Reading one face of a bacterial arylformamidase through a redesigned minibinder

The residue that stands out on this face of the target, a bacterial arylformamidase, is an arginine near the end of its chain: a long, positively charged side chain set in a strand of mostly greasy neighbors. A binder here has to satisfy that charge and cover the grease around it. Every structure and every binding outcome below was computed, not measured, so read each effect as a prediction; whether any of these designs really binds is unknown.

Target sequence: MHTGNGPSIDQCDLSRYLGRCQVLRVKVARGQRVGPISQTITAEKVLIATDTYPSPEEQFAEDFAALSVEMIAALAAQGVHLIGIDTPSVDLFASKDLPAHAACLNYDIAILEGLVLSQVPEGEYELIALPLRLEGYDASPVRAILRTC
Starting minibinder: GKTDEQVLEILREHGIKVVSQDPEPFIELAENDDPDAIILVMYDAARAAYSEDPEDREEIRARARESIRRLRKKYPNHPALDEIEEFLDELDNR

The two are predicted to dock like this:
Amino acid sequence: MHTGNGPSIDQCDLSRYLGRCQVLRVKVARGQRVGPISQTITAEKVLIATDTYPSPEEQFAEDFAALSVEMIAALAAQGVHLIGIDTPSVDLFASKDLPAHAACLNYDIAILEGLVLSQVPEGEYELIALPLRLEGYDASPVRAILRTC
Amino acid sequence: GKTDEQVLEILREHGIKVVSQDPEPFIELAENDDPDAIILVMYDAARAAYSEDPEDREEIRARARESIRRLRKKYPNHPALDEIEEFLDELDNR
């Protein structure tokens, strides 16, 4: 039996994968971290398109961009509870201390990695994703779609 | 049949953008010209899980199961329907 807010946290976690989201397209060099953004945040779910993965030449799939702790903190301050990204990780491939993951954990922000956003214009959409906590999906690809208005 | 790109374009015309690295389950369903039905069932199942109103949850869940029954007449063994039904079963047992 949970003795705190654990059960309500589980219910909140499930609600993070369904509903209105905002796709932000950011300009960032490969191997760099996205800093704080100037766009107005309009949703509690934000999907970041870096366009740094996969590499068009496929020789270096490891030089994708990442998120900065400062950007994550700024999103958290605006009520964001889900961050998606079009790279395999929110941290740089070579990172050993994983500061972006740590920031998401600290701010109770769920992460969706490996999204395919190359053909998705900036804007608001309805996210439909099945949560990874379903036992049958641990080894399966992420299942997610966006609906336009 | 249609090519994968043609199927993805049909989905986009219905306002659906697949953002998964493996789009194959959605492509297979859309090749049978019924992409809205599968997306509707996925949407209803997710809303049933996340609705804050318990009575809305029950109504939406029942609607999702009815949609699955209709789709199984056309796609009796489709893996996506099995996965959505398992998801709904887990909601009922929690």

That arginine is the target's R143. In the starting model, the binder's E83, on its last helix, formed a salt bridge with it. The binder's first strand and the loop after it (G15 to Q21) ran along the target's V142 to T148, with backbone hydrogen bonds to A144, L146 and T148. The binder's third helix, mainly through Y43, A46, R47 and Y50, covered the target's L14, L18 and I128. Each candidate below is compared with the baseline, meaning the best design up to that point.

1. The first candidate was K17R/S20Q/A46G/F87W. Where these substitutions were made, the binder's predicted affinity was preserved, and the baseline stayed as it was. K17, on the first strand, had packed against the target's V120 and Y125. R17 kept V120, gave up Y125 and added a hydrogen bond to the backbone of Q119. Q20 stayed on R143 and gained a hydrogen bond to the backbone of A144. G46 made only slight contact with L18 and L130, and W87 sat on L130 where F87 had sat on L134. The gains and losses probably offset each other.

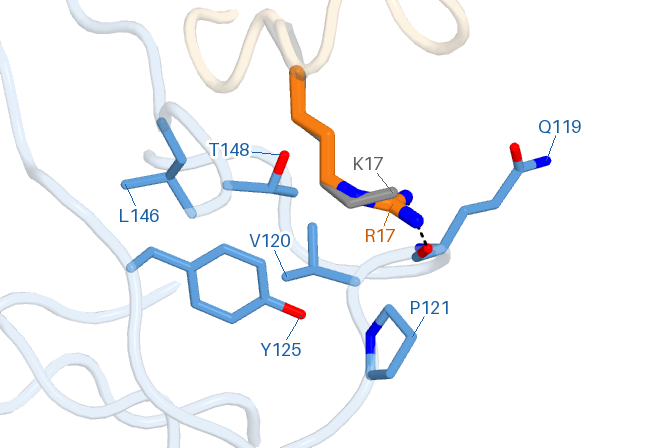
K17R near the target's Q119, V120, Y125 and L146, with the old side chain in gray, the new one in orange and the target's residues in blue. In every panel, a dashed line is a polar contact in that particular model; the text goes by what most predictions agree on, which may be fewer bonds.

2. Next came V19I/R61I. The V19I/R61I variant was predicted to be a stronger binder than the baseline, and it became the new baseline. V19, in the loop after the first strand, had packed on the target's L117, A144, I145 and L146. I19 kept all four, added L115 and held its backbone hydrogen bonds with V116 and A144. Position 61 touched nothing on the target before or after. The larger greasy side chain at 19 is a plausible source of the gain, though the two substitutions were not separated.

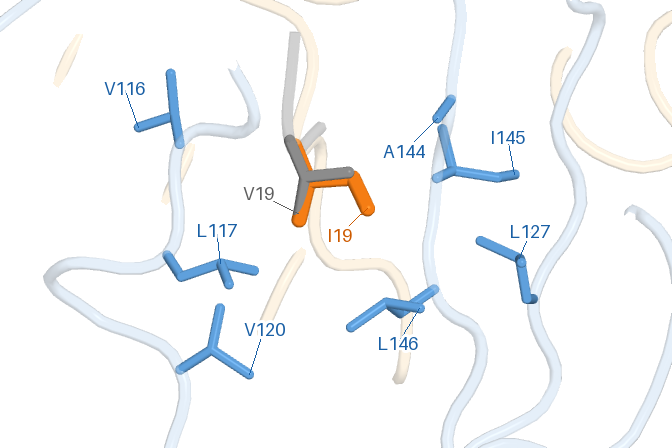
V19I among the target's V116, L117, A144, I145 and L146.

3. This candidate was A46L/E52P/E83P/L91M. Modeling suggested that, upon these four substitutions, the binder lost affinity for the target, so the baseline was kept. L46, on the third helix, still packed on L18 and also reached I128. P52 ended a close approach between E52 and the target's D13, both negative. P83 lost the light contact E83 had with R143, while M91 just grazed L14. The whole pose shifted, and Y50 lost its hydrogen bond to the backbone of A129. Proline fits poorly inside a helix, so E83P may have contributed.

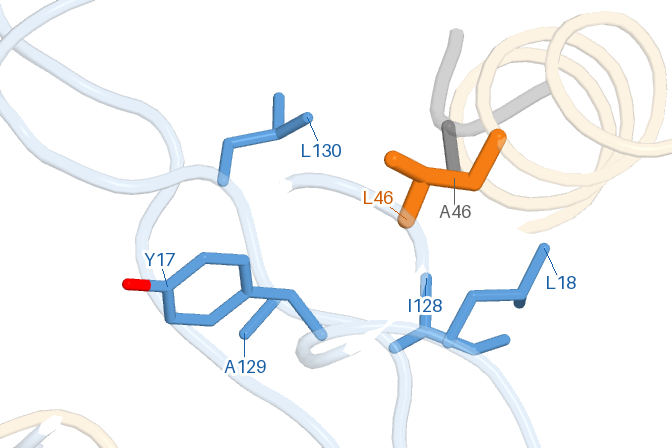
A46L beside the target's L18, I128 and L130.

4. Here the substitutions were R47L/E52G/E83P. Where they were made, the binder's predicted affinity slipped, and the baseline was unchanged. In the baseline, R47 brushed the target's L18, E52 sat near the like-charged D13, and E83 lightly touched R143. The model of this candidate was too uncertain to show what replaced those contacts, so the loss can't be traced to any one of them. Removing the negative charge near D13 did not, at any rate, rescue the combination.

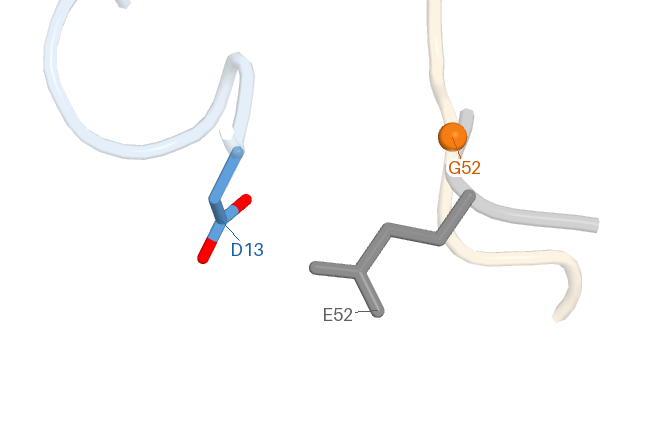
E52G near the target's D13.

5. The next candidate was I16Y/A80L. The I16Y/A80L variant was predicted to be about equal to the baseline in binding, and it was not carried forward. I16, on the first strand, had packed on the target's I145; Y16 kept that contact and added R147. Position 80, on the last helix, faced no target residue with either side chain. Elsewhere, I39 moved from R147 to I145, and M42 picked up R143. The larger aromatic ring probably explains the extra reach at 16, but it brought no computed advantage in this pairing.

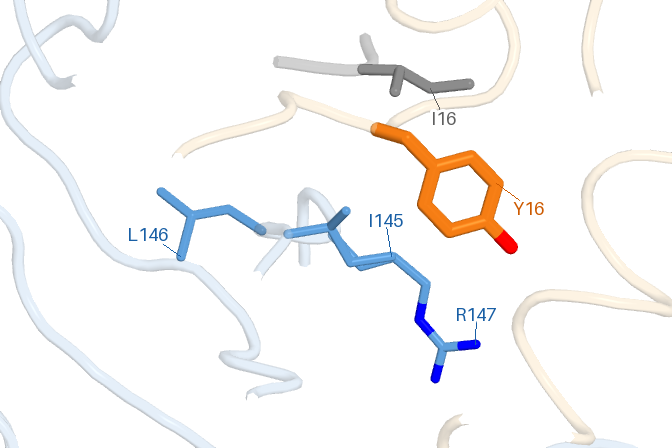
I16Y against the target's I145 and R147.

6. I38M was tested alone. Modeling suggested that, upon I38M, the binder lost affinity for the target, and the baseline stayed. Neither I38 nor M38, on the third helix, made steady contact with the target. The changes were nearby: I39 lost its packing on R147, and Y50 lost its hydrogen bond to the backbone of A129. The effect belongs to this substitution, but it appears to be indirect.

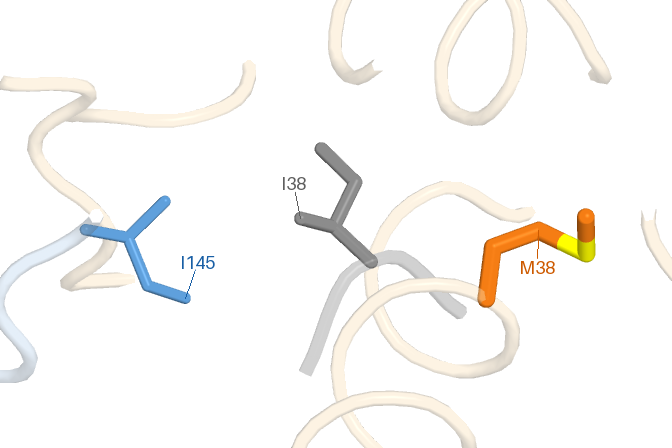
I38M, with the target's I145 as the nearby residue.

7. E5D was also a single substitution. Where it was made, the binder's predicted affinity slipped, leaving the baseline in place. E5, on the first helix, had lightly touched the target's Q119; D5 did not reach it. S20 also lost its hydrogen bond to the backbone of A144, although I39 gained I145 and M42 gained R143. Aspartate carries the same charge on a shorter side chain, so reach is the likelier issue.

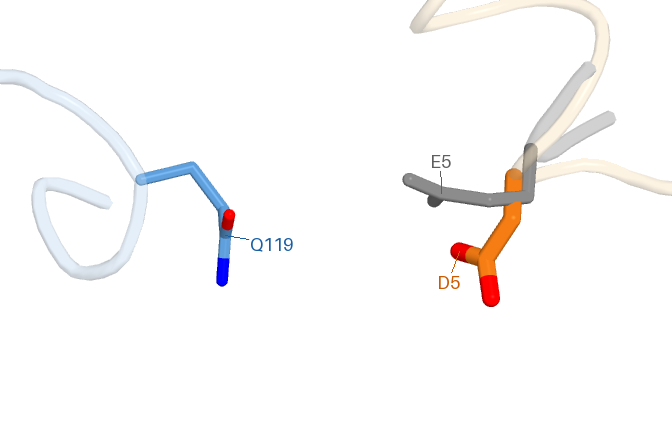
E5D near the target's Q119.

8. K17G came next, again alone. The K17G variant was predicted to be a weaker binder than the baseline, which was retained. The backbone hydrogen bonding between position 17 and the target's L146 survived, but the packing of K17 on V120 and Y125 disappeared. S20 again lost its hydrogen bond to the backbone of A144. Glycine has no side chain to cover those target residues, which probably accounts for much of the loss.

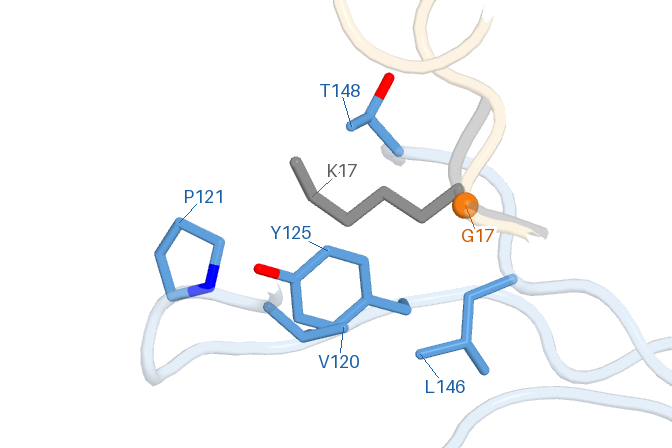
K17G near the target's V120, Y125 and L146.

9. This candidate was V18M/A49M. Modeling suggested that, upon V18M/A49M, the binder lost affinity for the target by a wide margin, and the baseline was kept. V18, on the first strand, had made light contact with the target's V116, A144 and I145, while A49, on the third helix, had grazed L14. No trustworthy model of the variant emerged, so its contacts can't be read. Methionine is bulkier than either original residue, and crowding is a possible cause.

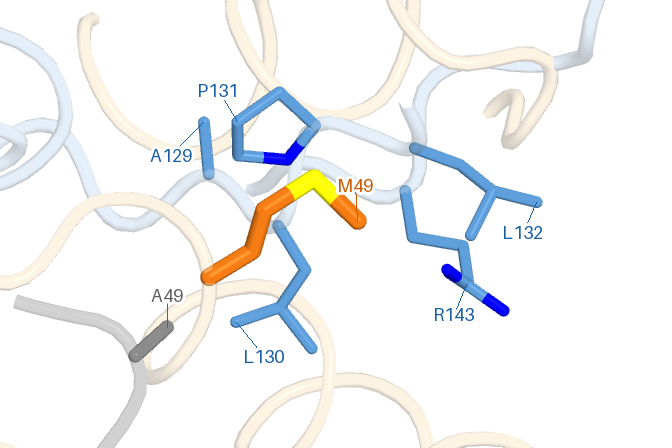
A49M, with the variant laid onto the earlier design's pose, near the target's A129, L130, P131 and R143.

10. The substitutions here were Y50M/E52N/F87L/R94A. Where they were made, the binder's predicted affinity slipped, so the baseline did not change. Y50 had packed on the target's L14 and Y17 and hydrogen-bonded to the backbone of A129. M50 packed on S15 and L18 without that bond, since methionine has no hydroxyl group. L87 left L130 for I9, A94 lost a slight contact with I9, and N52 no longer placed a negative charge near D13. The loss of the bond at 50 may matter, but it was not isolated.

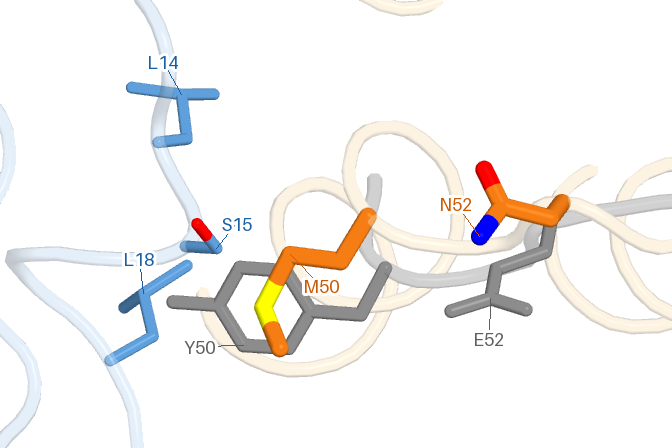
Y50M and E52N, with the old binder laid onto the new pose, near the target's L14, S15 and L18.

11. Next was A46I/E90D. The A46I/E90D variant was predicted to be a weaker binder than the baseline, which stayed in use. A46 had packed on the target's L18, and E90, on the last helix, had lightly touched L134. The new model was not reliable enough to show either replacement at work. Isoleucine is much larger than alanine, so a tight fit at 46 is possible but unproven.

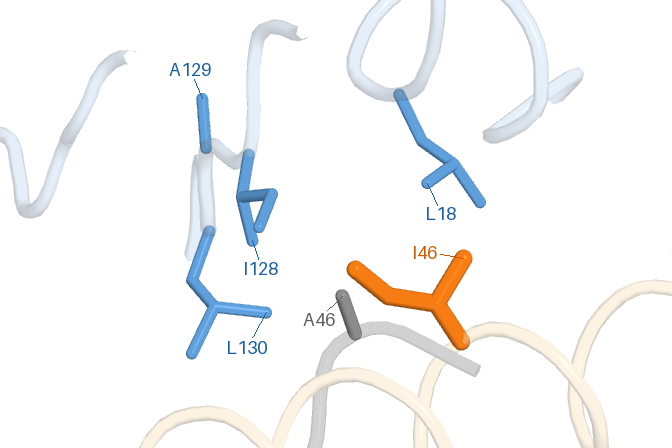
A46I near the target's L18, I128 and L130.

12. This candidate was I16Y/K17Y/V18P/L40D. Modeling suggested that, upon these substitutions, the binder gained affinity for the target, and it became the new baseline. Y16 packed on I145 and R147. Y17 kept V120 and Y125, added Q119 and P121, and preserved the backbone hydrogen bonding with L146. P18 packed on I145. D40, on the third helix, formed a salt bridge with R147, where L40 had made no contact. Opposite charges at 40 and broader aromatic cover at 17 both suit the site, but the four were made together.

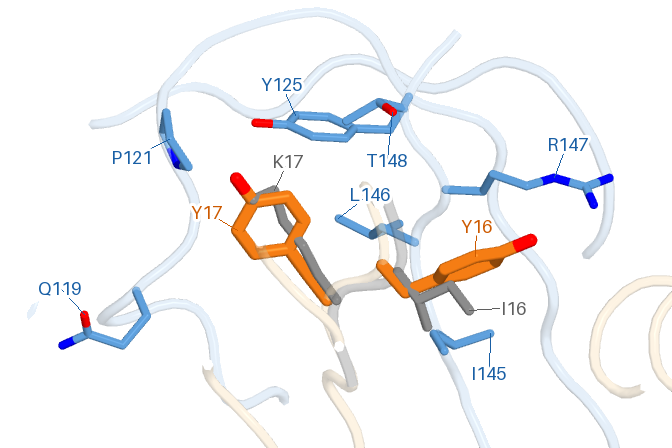
K17Y and I16Y against the target's Q119, P121, Y125, I145 and R147.

13. G15T was made alone. Where it was made, the binder's predicted affinity slipped sharply, and the baseline stood. G15 had shared backbone hydrogen bonding with the target's T148. T15 kept it and added another hydrogen bond from its own backbone to T148. Losses came elsewhere: R12 left Q119, I19 left L115, and Q21 lost its hydrogen bond to the backbone of G114. These don't fully explain so large a drop; an added side chain may simply be poorly tolerated there.

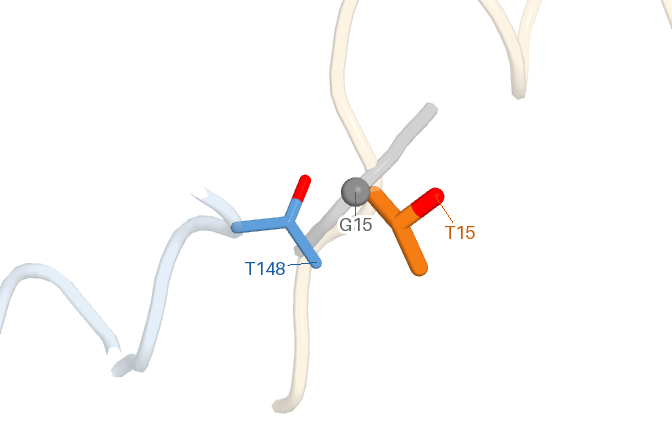
G15T beside the target's T148.

14. The next substitutions were S20T/P23I/A49G. The S20T/P23I/A49G variant was predicted to be a stronger binder than the baseline, and it was carried forward. S20 had packed on the target's R143; T20 packed on V142, R143 and A144 and kept the side-chain hydrogen bond to the backbone of A144. Positions 23 and 49 made no steady contact either way. D22 gained a salt bridge with R143, although R12 lost Q119. Threonine keeps serine's hydroxyl and adds a methyl group, which may help at 20.

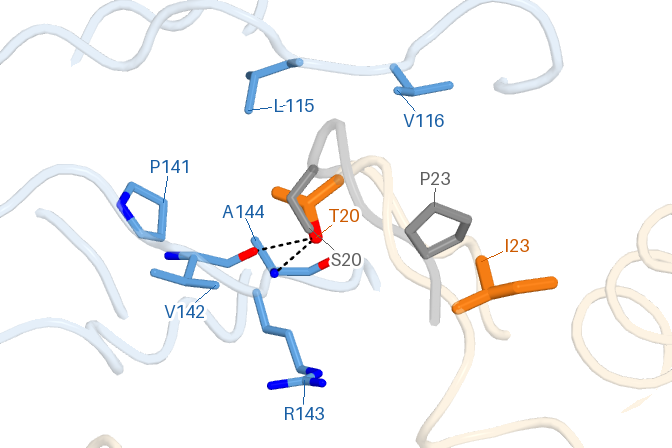
S20T and P23I near the target's V142, R143 and A144.

15. This candidate was Y17F/T20I/I39N/M42G. Modeling suggested that, upon these changes, the binder lost much of its affinity for the target, and the baseline was retained. F17 kept V120, P121, Y125 and T148 but lost Q119. I20 lost V142 and the hydrogen bond to the backbone of A144. On the third helix, N39 no longer packed on I145, and G42 no longer packed on I128. D22 also lost its salt bridge with R143. Giving up greasy cover at 39 and 42 is a likely contributor, though not a separated one.

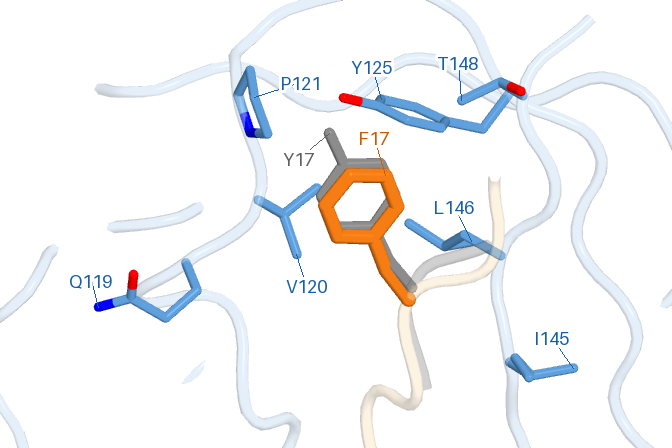
Y17F near the target's Q119, V120, P121, Y125 and L146.

16. A80L returned, this time alone. Where it was made, the binder's predicted affinity climbed, and the candidate became the baseline. Neither A80 nor L80 touched the target. Elsewhere, R12 regained Q119, D22 added a backbone hydrogen bond to R143, and F26 packed on R143, while A45 and I84 both left L130. The gain belongs to A80L in this background, but the route looks indirect. Paired with I16Y in candidate 5, the same change had made no clear difference.

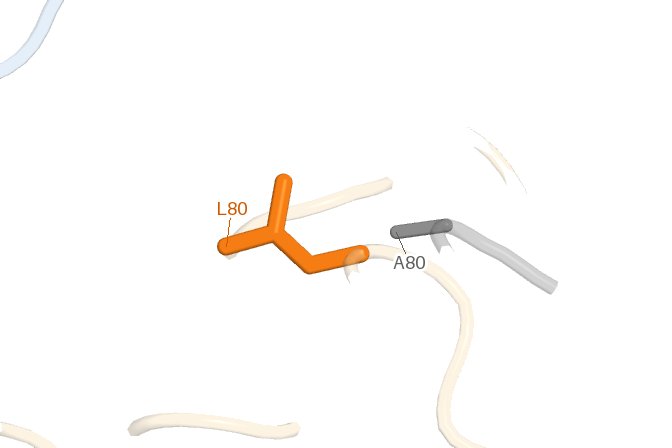
A80L, with the old binder laid onto the new pose and no target residue close enough to be drawn.

17. Next came I19Y/D22A/E83N. The I19Y/D22A/E83N variant was predicted to be a far weaker binder than the baseline, which was kept. Y19 gave up L117, gained L127 and I145, and held its backbone hydrogen bonds with V116 and A144. A22 lost both the salt bridge and the backbone hydrogen bond to R143. N83 still hydrogen-bonded to R143 but no longer offered a charge. Losing two negative side chains beside an arginine is a reasonable suspect.

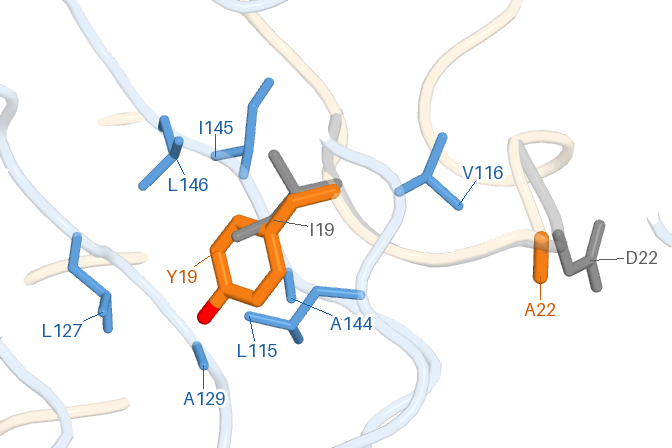
I19Y and D22A near the target's L115, V116, L127, A144 and I145.

18. The last candidate was F26L/A46V/Y75H. Modeling suggested that, upon F26L/A46V/Y75H, the binder retained its affinity for the target, and the baseline was not replaced. F26, on the second helix, had packed on R143, A144 and I145; L26 only skimmed R143 and I145. V46 held L18 and L130 as A46 had, and position 75 stayed clear of the target. Y50 gained L14, but D36 lost its salt bridge with R147. The contacts alone don't explain why these losses carried no clear computed penalty.

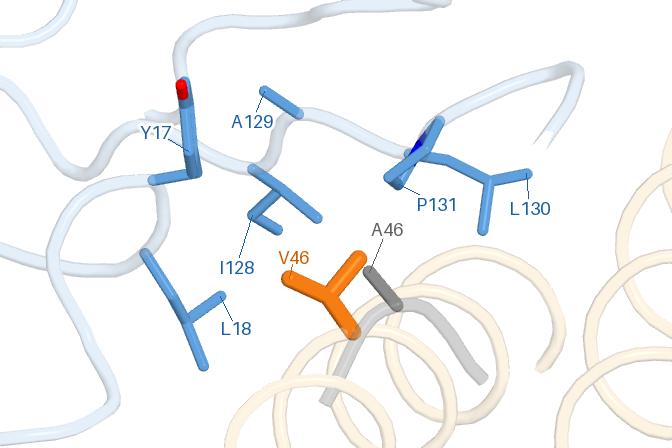
A46V near the target's L18, I128 and L130.

The overall best was therefore the A80L design from candidate 16, predicted to bind far more strongly than the starting minibinder.

Final design: GKTDEQVLEILREHGYYPITQDIEPFIELAENDDPDAIIDVMYDAARAGYSEDPEDREEIIARARESIRRLRKKYPNHPLLDEIEEFLDELDNR

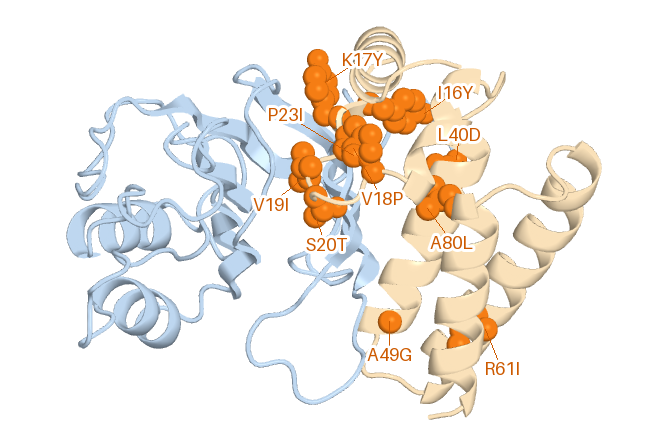
The whole final complex, with the target in pale blue, the binder in pale orange and the side chains that differ from the start as orange spheres.

What does this target want from a binder? The predictions favor a first strand that pairs with the target's backbone from A144 to T148 and also brings side chains to bear. At 17, a broad side chain is favored: glycine alone cost affinity, arginine was neutral in a mixture, and tyrosine sits in the final design. Glycine is favored at 15, where threonine alone was sharply worse. Isoleucine suits 19 and threonine suits 20, though both arrived in combinations.

The two arginines call for negative charge. In the final model, D22 and E83 pair with R143, while D36 and D40 pair with R147. Variants that removed charge at 22 or 83 fared worse, always alongside other changes.

On the third helix, the predictions favor greasy side chains at 39 and 42 over I128 and I145, and tyrosine at 50, which also hydrogen-bonds to the backbone of A129. A small residue looks safest at 46: glycine and valine appeared in neutral mixtures, leucine and isoleucine in weaker ones. Proline at 83 is best avoided, with the same caution about mixtures. Finally, residues off the interface deserve respect: I38M hurt and A80L helped, each on its own, without either position touching the target.